# Reading a minibinder interface on a DUF3127 protein

The binder covers a surface of β-strands and adjoining loops on a bacterial DUF3127 domain-containing protein. One part offers a tryptophan and a phenylalanine among basic residues, and another offers a serine-rich turn beside a second phenylalanine. The 64-residue minibinder meets this surface mainly through two helices. All structures and binding effects described here are computed, not measured.

Target sequence: MSFEVEGKLHKIFPAENKSGSFQAREFVIEVESGQYPQMVKFQLVQDRCGLIDDYSEGDMIKVHFDLRGREWQGKYFTNLNAWRLDRPSKAEKSAAPSTAADDDGSFPTTSDERTTAASSKDMDDLPF

Starting binder: SEEYSIEELDEEELQIFFSYAMERYYEEEERIGGELSEEEFDRIFRAVLREFIRDVRRRRAAAQ

Predicted starting complex, target first:
């Protein structure tokens, strides 16, 4: 069964060869959980260590992971094995570049438009 | 010469060893398209353990 959770990327550790044939990389996200945020550590292994390269500490991310666990002599060894990272869907950065919404924007070259204002007006042009 | 004991590993090393061993188990199950037999589990376990302990011993010697 697939698992996923969203949180704020808190710490990214460097990739390390833990053994000659085994590379792993850990990262931690902060997950909101009532009164206390939870710091949850995930592991990327082998060629998946590069999945975090496009993210920075402070980013909101969605982590898709499997549970990996082993018991040995009454001790339990668990990893949250991440296999896909996405940005959360409410990151409406809809290609700000396409700016399509605002009409008029043609700002790169002629910025003397009175345009932009549309969104500003909605924002309380108030100075405080 | 073939005496690699998992008891040689401390708890942090065991965490890493089991992570590595489990990745190898899943890779092999994917390759054969089915669940591993007990003999296949044992063979992979011993192979991973041997490699891992040699790496640990080498790192400990270099840290002298």
């Amino acid at each position: 069964m697939s698992f996923e959770v969203e949180g704020k990327l808190h710490k990214i550790f460097p990739a390390e060869n833990k053994s000659g044939s085994f590379q792993a990389r850990e990262f931690v996200i902060e997950v909101e959980s009532g009164q206390y945020p939870q710091m949850v550590k995930f592991q990327l292994v082998q060629d998946r260590c590069g999945l975090i390269d496009d993210y920075s500490e402070g980013d909101m991310i969605k982590v898709h992971f499997d549970l990996r666990g082993r018991e040995w002599q009454g001790k339990y060894f668990t990893n949250l094995n991440a296999w896909r990272l996405d940005r959360p869907s409410k990151a409406e950065k809809s290609a700000a570049p396409s700016t399509a919404a605002d009409d008029d924007g043609s700002f790169p070259t002629t910025s003397d438009e009175r345009t932009t204002a549309a969104s500003s007006k909605d924002m309380d042009d108030l100075p405080f | 010469s073939e005496e690699y004991s998992i008891e040689e590993l401390d708890e942090e090393e065991l965490q890493i060893f089991f992570s590595y061993a489990m990745e190898r188990y899943y890779e092999e199950e994917e390759r054969i398209g089915g669940e591993l037999s007990e003999e296949e589990f044992d063979r992979i376990f011993r192979a991973v353990l041997r490699e891992f302990i040699r790496d640990v011993r080498r790192r400990r010697a270099a840290a002298q």

Residues belong to the binder unless marked as the target's. Each trial modifies the reference, the best design so far, and is judged against it.

## F52H

Q: Does F52H improve predicted binding over the starting design?

A: Yes, greatly. On helix 2, F52 rests against target S19. Histidine keeps that contact and adds a hydrogen bond, suggesting that a polar ring suits this serine. F17 also gains contact with target F77, while D55 and R59 lose hydrogen bonds. F52H enters the reference.

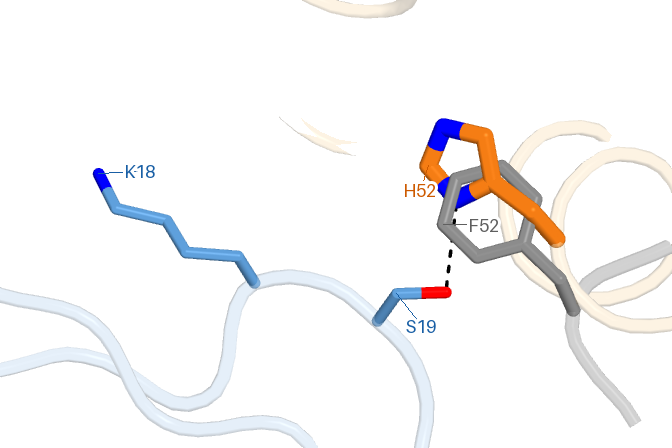
F52H near target K18 and S19, with the old side chain gray, the new one orange and target residues blue. Dashes in these pictures mark polar contacts in a single prediction; the text goes by what most predictions agree on, which may be fewer bonds.

## F17Y+F41M

Q: Up, down or flat: where does F17Y+F41M send predicted binding?

A: Down. On helix 1, F17 lies against target W72 and F77, whereas tyrosine finds no lasting partner. On helix 2, F41 meets target R70 and W72, whereas methionine only grazes the arginine. Either loss could matter, and neither change is kept.

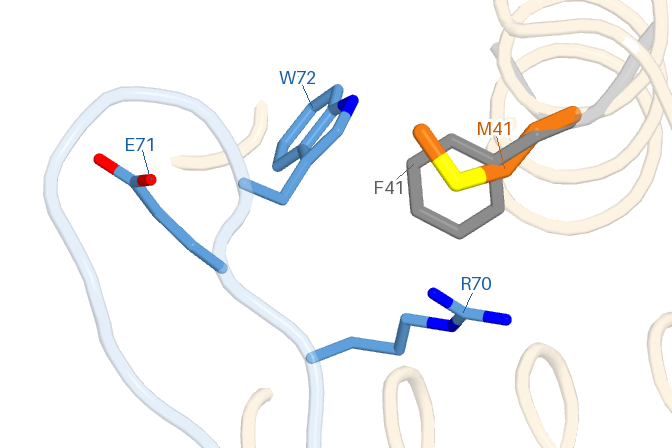
F41M beside target R70, E71 and W72.

## L14Q+F17W

Q: Would you expect L14Q+F17W to help the binder engage?

A: Yes, it is predicted to help. On helix 1, Q14 keeps leucine's contact with target F77, and its amide adds a hydrogen bond to target K75. W17 offers a broader ring to the same partners as F17, target W72 and F77. The credit cannot be divided here, and both changes join the reference.

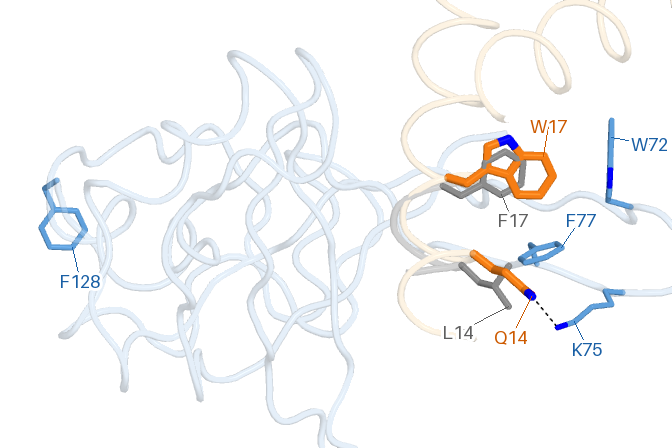
L14Q+F17W with target W72, K75 and F77.

## F45L

Q: Does F45L improve on the reference?

A: No, predicted binding declines. Both side chains reach target W72 from helix 2, so the contacts do not explain the drop. An aromatic ring may fit the tryptophan better. F45 stays.

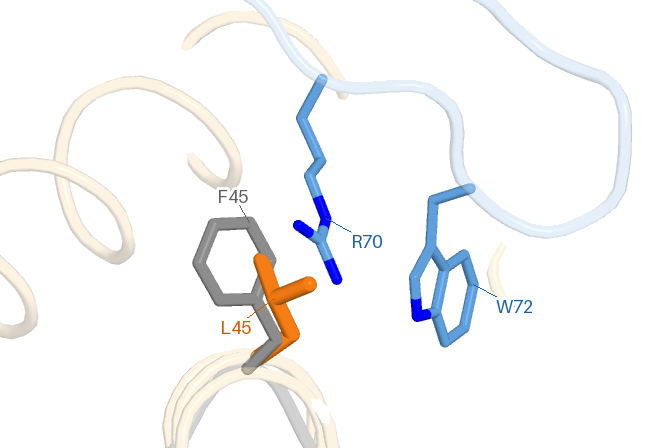
F45L near target R70 and W72.

## W17L

Q: Up, down or flat: how does W17L affect modelled binding?

A: Down, sharply. Leucine gives up tryptophan's contacts with target W72 and F77, and Q14 loses its hydrogen bond to target K75. Leucine probably lacks the reach and flat face to cover those rings. W17 stays.

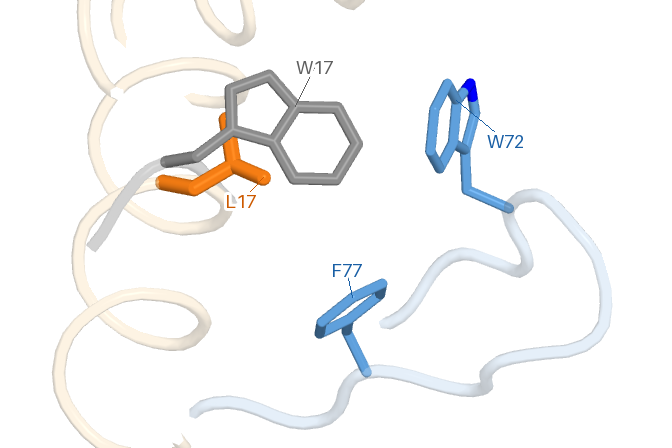
W17L beside target W72 and F77.

## I16L

Q: Should I16L help engagement?

A: No, it is predicted to hinder it severely. On helix 1, I16 touches target K18, and leucine additionally reaches target F22. However, H52 loses both its hydrogen bond and its packing with target S19, which bonds to D55 instead. The altered branching may unsettle the neighboring fit. I16 stays.

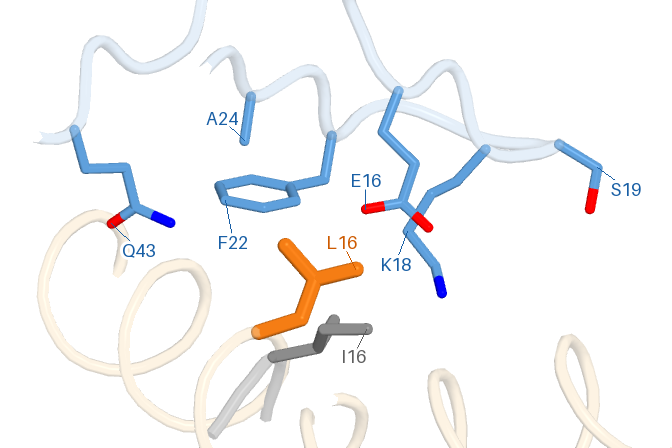
I16L among target K18, S19 and F22.

## Y20T+E51K

Q: Is binding expected to improve with Y20T+E51K?

A: No, it is expected to weaken. On helix 1, T20 retains tyrosine's partners, target S19 and F22. On helix 2, K51 brushes target G20, where glutamate has no stable contact. H52 separates from target S19, a plausible cost that cannot be assigned to either change. Both are dropped.

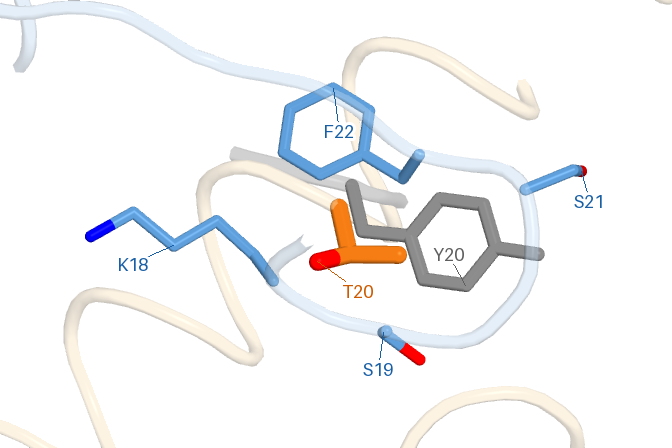
Y20T near target S19, S21 and F22.

## Y26D+D55V

Q: Is predicted binding up, down or flat with Y26D+D55V?

A: Down. On helix 1, D26 replaces tyrosine's packing against target R68 with a salt bridge. On helix 2, D55 rests on target S19, while valine only skims target S19 and G20. The new charge pair apparently does not repay the lost packing, and the reference stands.

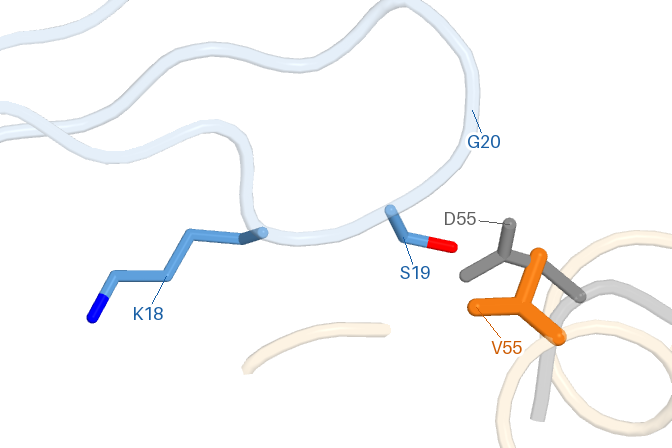
D55V beside target K18, S19 and G20.

## F41M

Q: Would you expect F41M alone to help?

A: No, modelled engagement seems unaffected. Methionine takes over phenylalanine's contact with target R70, which F45 now also reaches. This casts suspicion on F17Y in the earlier pair, although the reference has since changed. F41 stays.

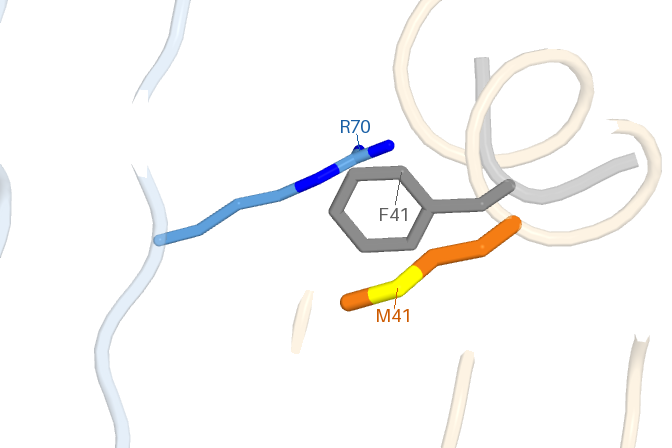
F41M next to target R70.

## F41R

Q: Does F41R improve binding relative to the reference?

A: No, predicted binding falls steeply. Packing against target R70 gives way to a salt bridge with target E16, and the binder shifts. A positive charge is probably unwelcome beside the target's arginine. The change is discarded.

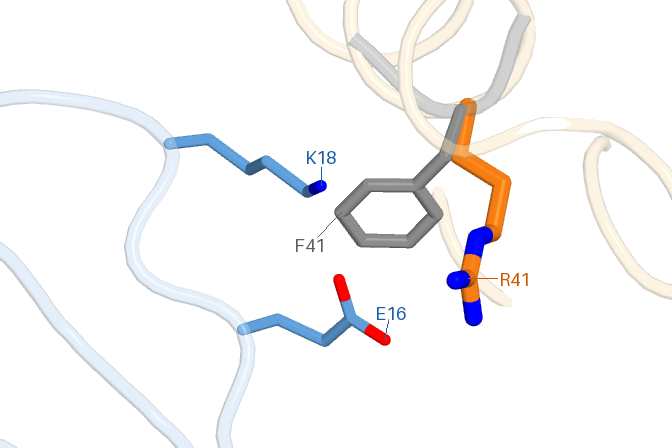
F41R with target E16 and K18, the old binder superimposed on the new pose.

## R59W

Q: Up, down or flat: what does R59W do to computed binding?

A: Down. Late in helix 2, R59 hydrogen-bonds to the backbone of target N17, while tryptophan makes no persistent contact. A long, flexible donor seems better able to reach that backbone. R59 stays.

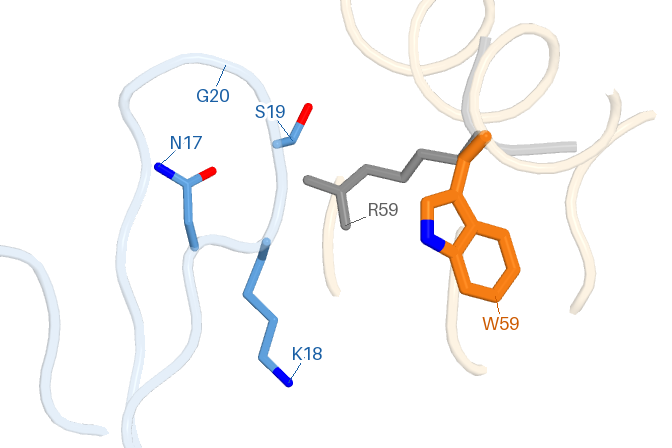
R59W near target N17, K18, S19 and G20.

## W17F+F41M

Q: Is W17F+F41M likely to aid engagement?

A: No, a large loss is predicted. Position 17 lets go of target W72 and F77, position 41 leaves target R70, and F18 loses target R68 and G69. Since F41M alone is tolerated, W17F or the combination is the likely cause. Neither is kept.

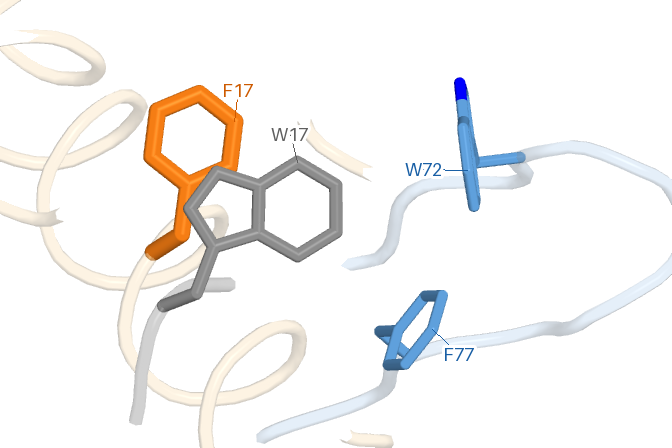
W17F beside target W72 and F77.

## W17F+S19A

Q: Does W17F+S19A improve on the reference?

A: No, predicted binding is on a par. Here F17 keeps tryptophan's contacts with target W72 and F77, so phenylalanine's effect seems to depend on its surroundings. On helix 1, A19 still touches target F22 but lacks serine's hydrogen bonds to target Q43 and N79. Target K75 trades its hydrogen bond with Q14 for a salt bridge with E7, which may compensate. The reference is unchanged.

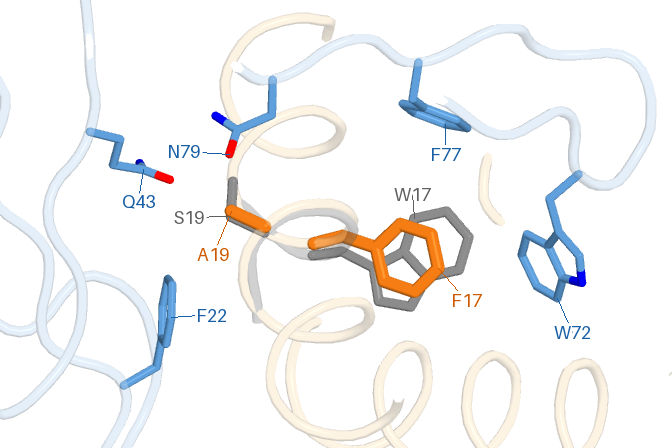
W17F+S19A with target F22, Q43, W72, F77 and N79.

## H52Q

Q: Does H52Q leave predicted binding up, down or flat?

A: Down. Glutamine preserves the hydrogen bond to target S19 but not histidine's packing, and D55 and R59 also lose contacts. Hydrogen bonding alone appears insufficient here. H52 stays.

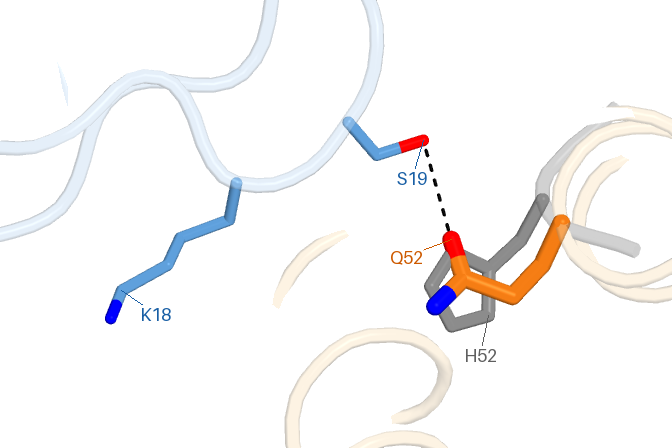
H52Q near target K18 and S19.

## I16V+S19A

Q: Would you expect I16V+S19A to help?

A: No, predicted engagement is about the same. Valine, β-branched like isoleucine and unlike leucine, maintains the contact with target K18. A19 again keeps target F22 while giving up the hydrogen bonds to target Q43 and N79, suggesting they add little. Neither change is adopted.

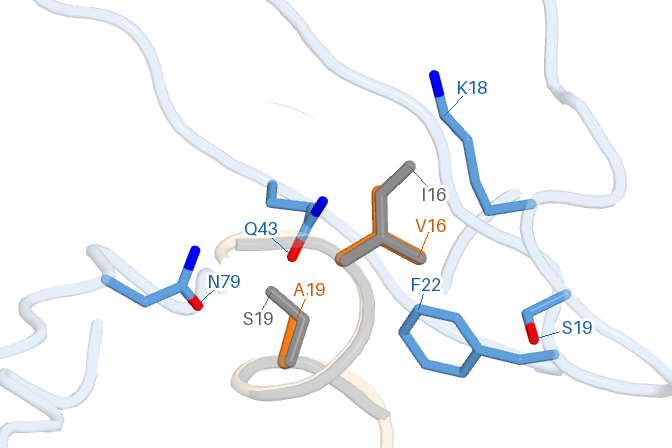
I16V+S19A with target K18, F22, Q43 and N79.

## E38N+D42A

Q: Is E38N+D42A an improvement over the reference?

A: No, computed binding is comparable. On helix 2, neither E38 nor N38 holds onto the target, and shortening D42 to alanine leaves only a glancing contact with target W72. Neither acid appears essential. The reference stands.

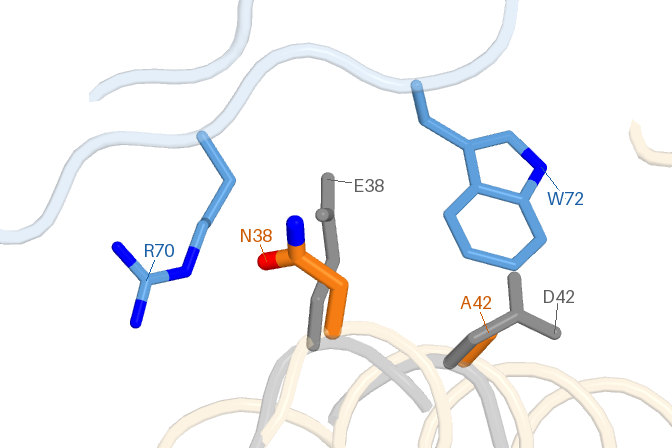
E38N+D42A with target R70 and W72.

## H52F

Q: Up, down or flat: how does H52F affect predicted binding?

A: Down. The hydrogen bond and packing with target S19 disappear, and the binder sits differently, with F52 against target W72. This supports the idea that histidine helps position the binder at the serine. H52 stays.

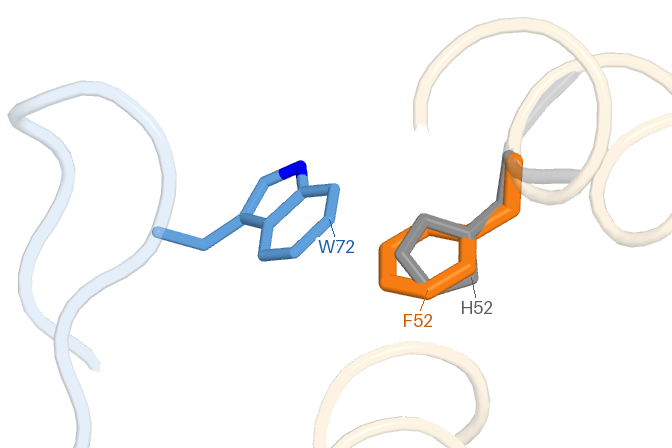
H52F with target W72, the old binder superimposed on the new pose.

## The resulting design

The best design carries L14Q+F17W+F52H. It is predicted to bind far better than the start, and its interface is modelled with confidence.

Final sequence: SEEYSIEELDEEEQQIWFSYAMERYYEEEERIGGELSEEEFDRIFRAVLREHIRDVRRRRAAAQ

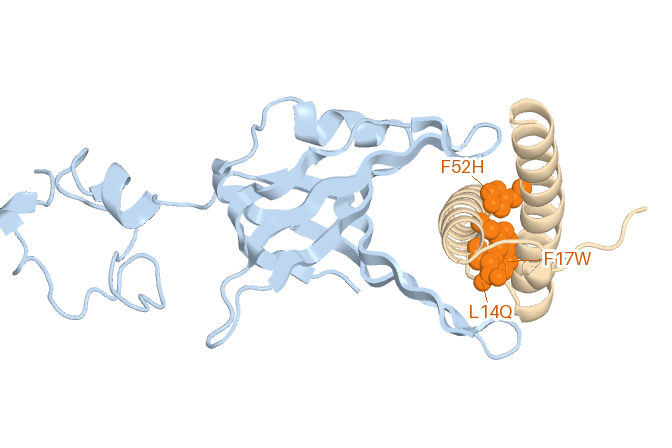
The final complex, with the target pale blue, the binder pale orange and the L14Q+F17W+F52H side chains as orange spheres.

## What this target wants

At target S19, the predictions favor histidine at binder position 52, which both packs and hydrogen-bonds. Nearby they favor a β-branched residue at 16 and arginine over tryptophan at 59. Around target W72, K75 and F77, they favor W17 together with Q14, plus an aromatic ring at 45. Phenylalanine at 17 serves only in some combinations. Against target R70, position 41 suits a large nonpolar side chain. F18 and E23 also contact the target's strands, but remain untested.

The predictions argue against leucine at 16, 17 or 45, arginine at 41, and changes that pull H52 away from target S19. They also favor keeping Y20 with E51 and Y26 with D55, though these are tested only in pairs. A new salt bridge is no assurance of better predicted binding when existing packing is lost.